The target is an HPr domain-containing protein from Priestia, and the sequence used may be a single domain of it. The site comprises helical surfaces and their adjoining loops, and the binder is a nanobody (VHH). All structures and outcomes here are predicted, and none rests on a measurement.

Target sequence: MKHIISYKIHLPTFTLRKTLELYQLCQTIESKIYLIANGRTCEVNHLPKLVSFILTLKCRNILIVLEGKEAPSDKEQMNHFFKQQKRRCPA

Starting nanobody: EVQLLESGGGEVQPGGSLRLSCAASGFTFSDYLMSWYRQAPGKQREWVSTIFSSGSTNYAESVKGRFTISRDNAKNTLYLQMSSLRAEDTAVYYCAKKGASLFDLSFSKEYYWGQGTLVTVKP

Numbering is sequential along each chain and follows no antibody scheme. In the starting model, CDR1 and CDR2 meet the target helix around Glu21 and Gln24, CDR3 reaches from that helix to the loops around Ser31 and Val44, and the framework rests near target Gln77 and His80. Each trial substitutes binder residues in the reference, meaning the best design so far.

Trial 1 introduces Ser101→Leu/Leu102→Ser/Phe107→Glu in CDR3. Ser101 grazes target Gln27, Leu102 rests on target Leu20, Tyr23 and Gln24, and Phe107 lies against target Tyr23, Cys26, Gln27, Val44 and Asn45. Predicted affinity declines from the reference. No reliable bound arrangement emerges, plausibly because two hydrophobic contact residues become polar at once.

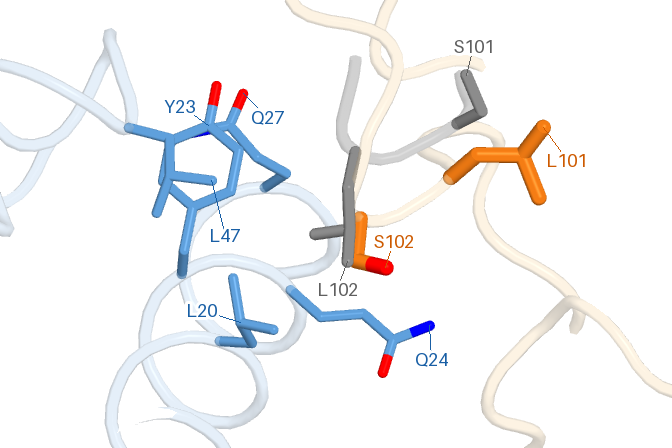
Leu102→Ser and Ser101→Leu near target Leu20, Tyr23, Gln24 and Gln27, with old side chains gray, new ones orange and target residues blue. Here and below, any dashes link polar atoms that lie close in one sampled model; the text counts only contacts that most of the models share.

Trial 2 introduces Thr57→Tyr/Lys98→Leu/Asp104→Ser. Thr57 in CDR2 and Asp104 in CDR3 have no consistent partner, while Lys98 in CDR3 leans on target Thr28. The prediction flags a possible affinity gain, and this variant becomes the reference. Leu98 keeps the Thr28 contact, Tyr57 grazes target Gln84, and Ser104 brushes target Tyr23 and Leu47. Binder Ala100 and Leu105 gain backbone hydrogen bonds to target Gln24 and Tyr23, respectively, although binder Ser53 and Ser56 lose bonds. Removing two charges may let CDR3 settle closer.

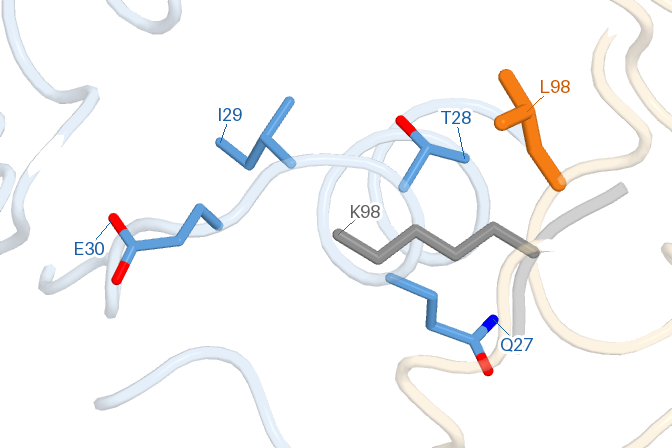
Lys98→Leu beside target Gln27, Thr28, Ile29 and Glu30.

Trial 3 makes Ser106→Ile/Ser108→Asn/Tyr111→Lys in CDR3. Ser106 skims target Tyr23 and Gln27, and the Ser108 backbone bonds to Gln27. Tyr111 covers target Thr28 and bonds to the backbone from there to Glu30. The modelled interface is likely better than that of the reference, and all three substitutions are kept. Positions 106 and 108 retain their contacts while Lys111 scarcely reaches Thr28, so the contacts do not explain the gain.

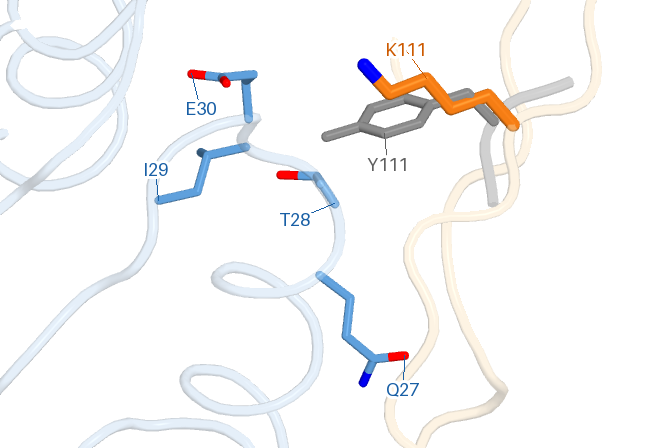
Tyr111→Lys beside target Thr28, Ile29 and Glu30.

Trial 4 makes Phe52→Tyr/Asn58→Gly in CDR2. Phe52 sits against target Glu21, Leu25 and Phe81, and Asn58 against target His80. With this pair introduced, the complex is predicted to be weaker. Tyr52 misses Leu25, and Gly58 hardly meets His80. The hydroxyl may suit this largely nonpolar patch poorly, or the loss of the asparagine side chain may be responsible.

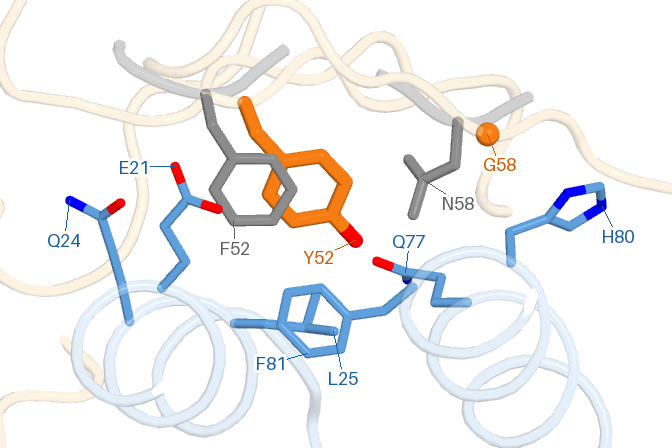
Phe52→Tyr and Asn58→Gly with target Glu21, Leu25, His80 and Phe81.

Trial 5 combines Phe52→Met/Ser54→Tyr/Lys111→Asn. Phe52 occupies the same patch, Ser54 in CDR2 hydrogen-bonds to target Glu21, and Lys111 grazes target Thr28. Computed affinity falls far below the reference. The binder cannot be placed reliably, perhaps because a flexible chain replaces a ring while a bulky neighbor replaces a small hydrogen-bond donor.

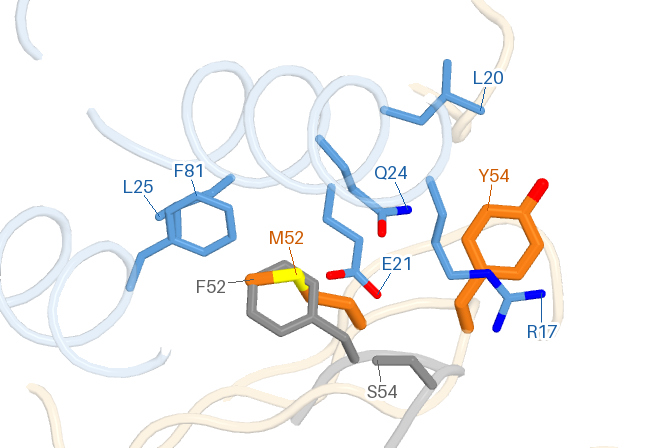
Phe52→Met and Ser54→Tyr with target Arg17, Glu21, Leu25 and Phe81.

Trial 6 introduces Ser54→Leu/Leu102→Glu/Phe107→Val. Ser54 bonds to target Glu21, Leu102 lies on target Leu20, Glu21 and Gln24, and Phe107 spans the target helix and the Val44 loop. The prediction points to a large affinity loss. Leu54 turns to target Arg17, Glu102 keeps only Gln24, and Val107 reaches only target Tyr23 and Asn45. Reduced nonpolar coverage by CDR3 is a likely contributor.

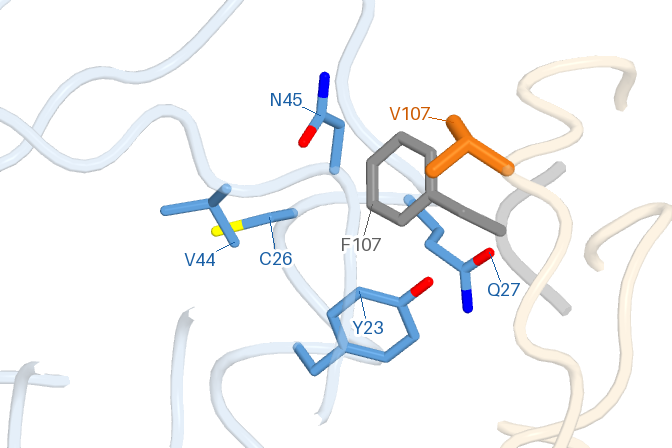
Phe107→Val among target Tyr23, Cys26, Gln27, Val44 and Asn45.

Trial 7 makes Tyr59→Gln/Phe107→Arg. Tyr59 in CDR2 bonds through its backbone to target His80, and Phe107 covers the patch around target Tyr23 and Val44. The modelled interface is likely far worse than that of the reference. Gln59 keeps its bond, whereas Arg107 trades packing for hydrogen bonds, including bonds to the target backbone at Cys26, Ile29 and Ser31. These apparently do not make up for the ring.

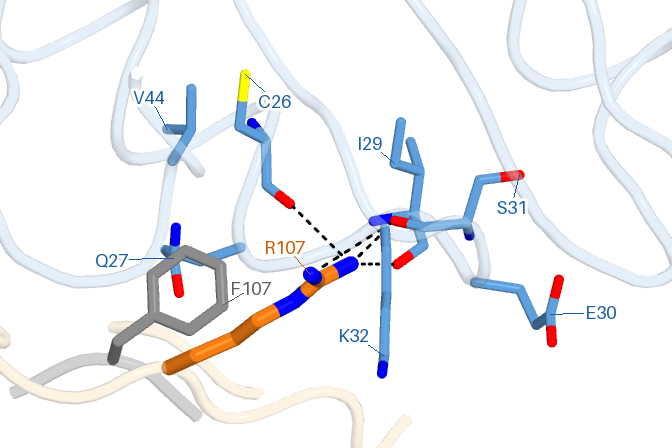
Phe107→Arg with target Cys26, Gln27, Ile29 and Ser31.

Trial 8 makes Asp31→His/Leu98→Thr. The backbone of Asp31 in CDR1 bonds to target Gln24, and Leu98 rests on target Thr28. With these substitutions, the predicted complex is about as tight as before, and the reference stands. Both contacts persist, which suggests that the backbone bond depends little on the side chain and that a smaller neutral residue can serve at 98.

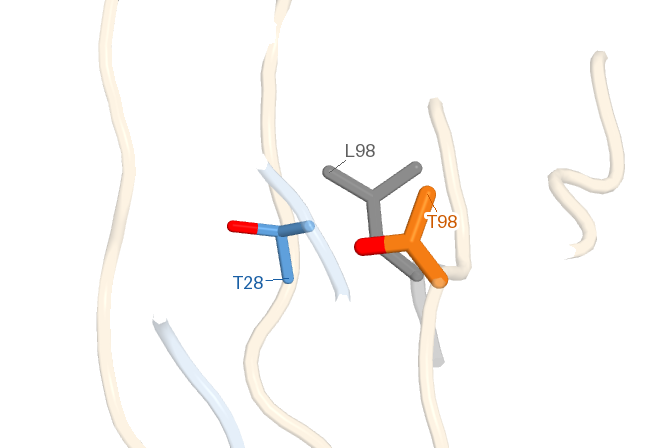
Leu98→Thr beside target Thr28.

Trial 9 combines Phe52→Tyr/Leu98→Arg/Leu102→Pro. The old side chains line the target helix, touching Leu25, Thr28 and Leu20, respectively, among other residues. Predicted affinity declines steeply from the reference. Arg98 forms a salt bridge with target Glu30, but Tyr52 again misses Leu25, Pro102 makes only glancing contacts, and binder Ala100 loses its bond to target Gln24. Lost packing, and possibly loop distortion by proline, seems to outweigh the charge pairing.

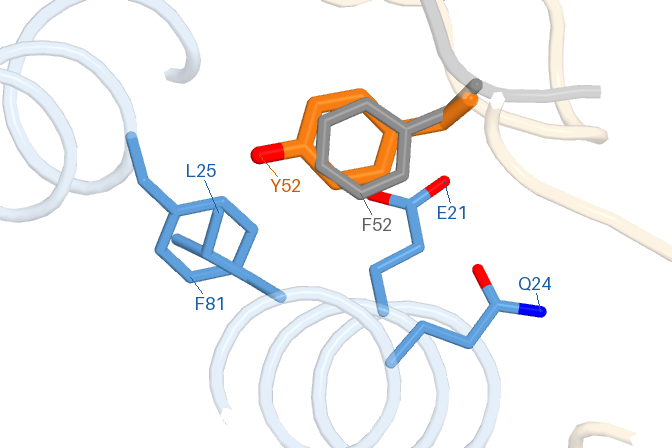
Phe52→Tyr with target Glu21, Gln24, Leu25 and Phe81.

Trial 10 introduces Phe52→Leu/Leu105→Trp/Phe107→Gln. Phe52 meets the patch around target Leu25, and Phe107 that around target Tyr23. Leu105 in CDR3 touches target Leu47 and makes a backbone bond to Tyr23. The prediction flags a large affinity loss. No dependable pose is found, possibly because both phenylalanine rings are gone, though the bulk of tryptophan may also matter.

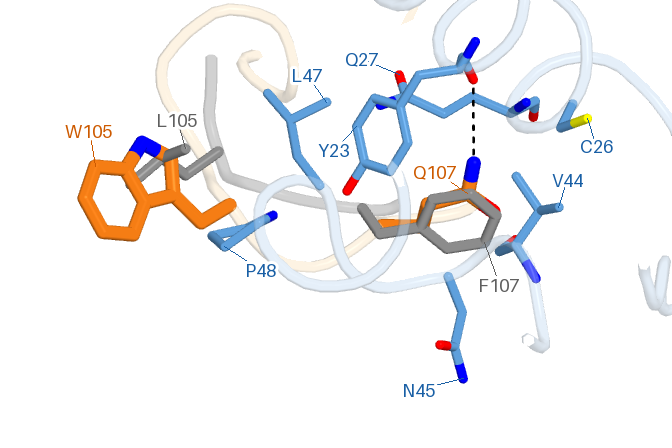
Phe107→Gln and Leu105→Trp near target Tyr23, Val44, Asn45 and Leu47.

Trial 11 makes Leu98→Lys/Ser104→Asp, restoring two starting residues. Leu98 lies on target Thr28, and Ser104 brushes target Tyr23 and Leu47. The computed interface is likely much poorer than that of the reference. Lys98 adds a bond to the Thr28 backbone, but Asp104 has no stable partner, and the backbone bonds gained by binder Ala100 and Leu105 in trial 2 disappear. This supports the inference that one or both charges hinder the seating of CDR3.

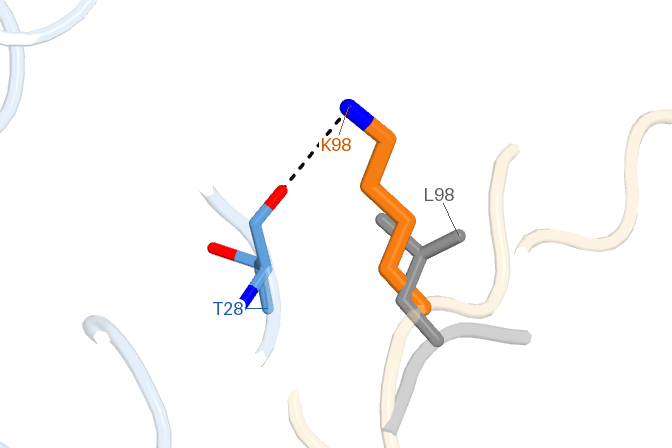
Leu98→Lys beside target Thr28.

Trial 12 combines Leu33→Val/Ser101→Asn/Asn108→Leu. Leu33 in CDR1 covers target Leu25 and Thr28, Ser101 skims target Gln24, and the Asn108 backbone bonds to target Gln27. Once these are introduced, the complex is predicted to be far weaker. Positions 101 and 108 keep their contacts, but Val33 touches only Gln24, and binder Asp31 loses its backbone bond. Valine may be too short to reach the surface that leucine covers.

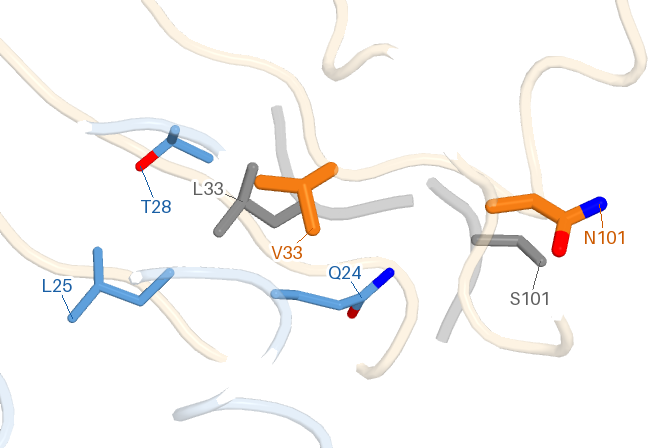
Leu33→Val and Ser101→Asn with target Gln24, Leu25 and Thr28.

Trial 13 makes Tyr32→Thr/Ser54→Asn. Tyr32 in CDR1 lightly touches target Gln24, and Ser54 bonds to target Glu21. Expected affinity drops far below the reference, and the binding mode is unresolved. Asparagine may not reproduce the geometry of the serine bond, or Tyr32 may support the shape of its own loop.

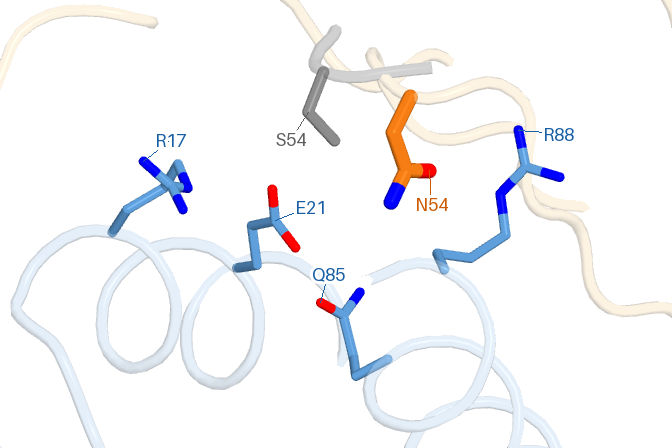
Ser54→Asn near target Arg17, Glu21, Gln85 and Arg88.

Trial 14 introduces Phe52→Lys/Ser54→Arg. Both old residues contact target Glu21, and Phe52 also meets target Leu25 and Phe81. The prediction signals a large affinity loss, with no trustworthy placement of the binder. Although Glu21 offers an opposite charge, two long cationic chains probably fit this partly hydrophobic surface poorly.

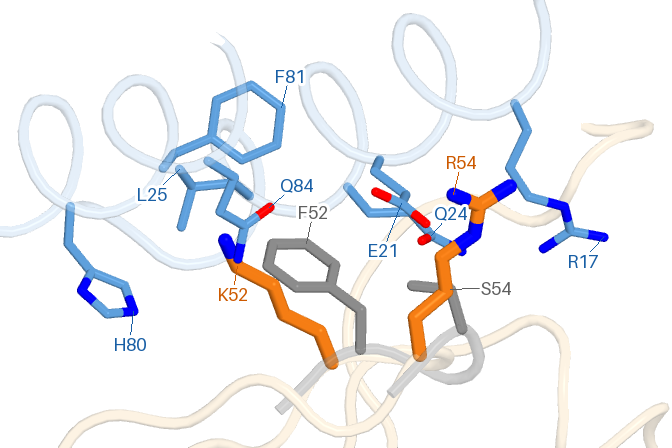
Phe52→Lys and Ser54→Arg with target Arg17, Glu21, Leu25 and Phe81.

Trial 15 makes Phe52→Ile/Lys109→Asn. Phe52 rests on target Glu21, Leu25 and Phe81, while Lys109 in CDR3 lies along target Gln27 and bonds to the backbone of target Ile29, Glu30 and Ser31. The modelled interface is likely far worse than that of the reference. The pose is uncertain, but isoleucine lacks the flat ring and asparagine lacks the reach of lysine, and either could contribute.

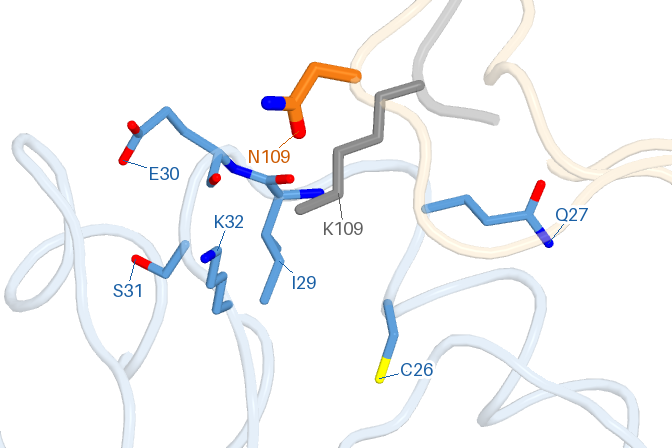
Lys109→Asn, overlaid on the reference pose, with target Gln27, Ile29, Glu30 and Ser31.

Trial 16 makes Ala100→Gly/Phe103→Tyr in CDR3. The Ala100 backbone bonds to target Gln24 and Gln27, and Phe103 leans on target Leu20. With this pair introduced, the predicted complex is tighter, and the variant becomes the reference. Gly100 keeps both bonds, Tyr103 grazes target Arg17, and framework Tyr37 regains a starting hydrogen bond to target Gln77. Binder Lys64 also no longer lies near the like-charged target Lys83. A small shift in seating may be responsible, but neither substitution is isolated.

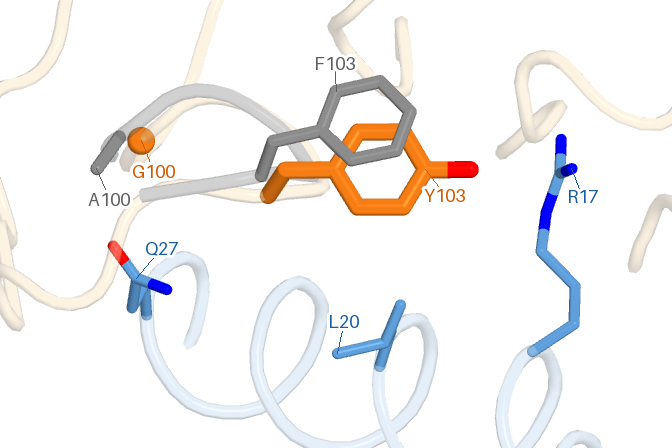
Ala100→Gly and Phe103→Tyr near target Arg17, Leu20 and Gln27.

Trial 17 combines Asp31→Tyr/Ser54→Ile/Tyr57→Gln. The Asp31 backbone bonds to target Gln24, Ser54 bonds to target Glu21, and Tyr57 brushes target Gln85. Predicted affinity declines from the reference. Tyr31 keeps its bond, the Gln57 backbone bonds to target Gln84, and Ile54 rests on target Arg17. Binder Ser56 takes over bonding to Glu21, but binder Leu33 loses target Leu25 and binder Ser53 switches from Arg17 to Gln24. The rearranged contacts appear to be a poorer fit.

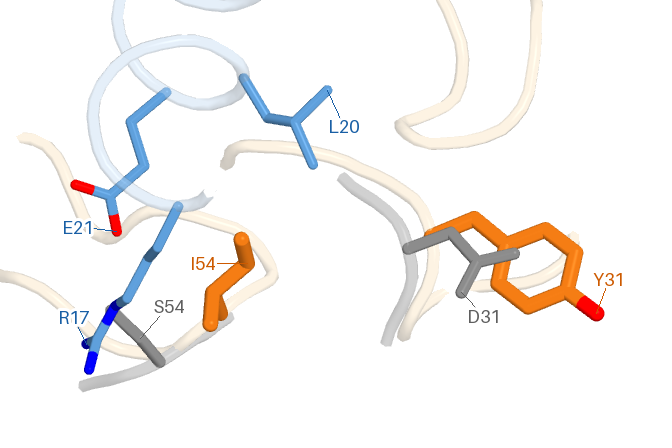
Ser54→Ile and Asp31→Tyr near target Arg17, Leu20 and Glu21.

The best design overall is that of trial 16, which carries Thr57→Tyr/Lys98→Leu/Ala100→Gly/Phe103→Tyr/Asp104→Ser/Ser106→Ile/Ser108→Asn/Tyr111→Lys. It is predicted to bind far better than the starting nanobody, and its interface is modelled with moderate confidence.

Final nanobody: EVQLLESGGGEVQPGGSLRLSCAASGFTFSDYLMSWYRQAPGKQREWVSTIFSSGSYNYAESVKGRFTISRDNAKNTLYLQMSSLRAEDTAVYYCAKLGGSLYSLIFNKEKYWGQGTLVTVKP

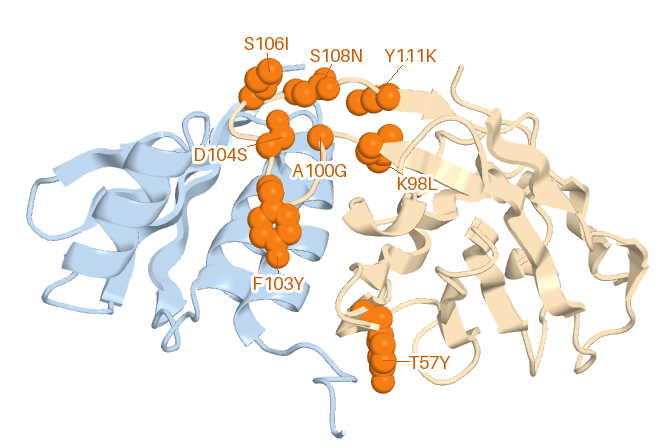
The final complex, with the target pale blue, the binder pale orange and side chains that differ from the start as orange spheres.

The predictions favor a binder that lays hydrophobic side chains along the target helix. Binder Phe52 covers target Leu25 and Phe81, Phe107 spans target Tyr23 and Val44, and leucines at 33, 102 and 105 meet target Leu25, Leu20 and Leu47, respectively. Framework Trp47, which is never varied, rests on the helix bearing target His80. Polar support comes from a small donor at 54 facing target Glu21, a long lysine at 109 reaching the target loop backbone, and binder backbone bonds to target Tyr23, Gln24 and Gln27. Uncharged residues at 98 and 104 are favored as a pair, as is Gly100 with Tyr103.

The predictions disfavor every variant that replaces Phe52, Phe107, Leu33, Leu102 or Ser54, although each such substitution comes with others and its own cost is uncertain. Against this target, they argue for preserving fitted nonpolar packing and against trading it for additional salt bridges or hydrogen bonds.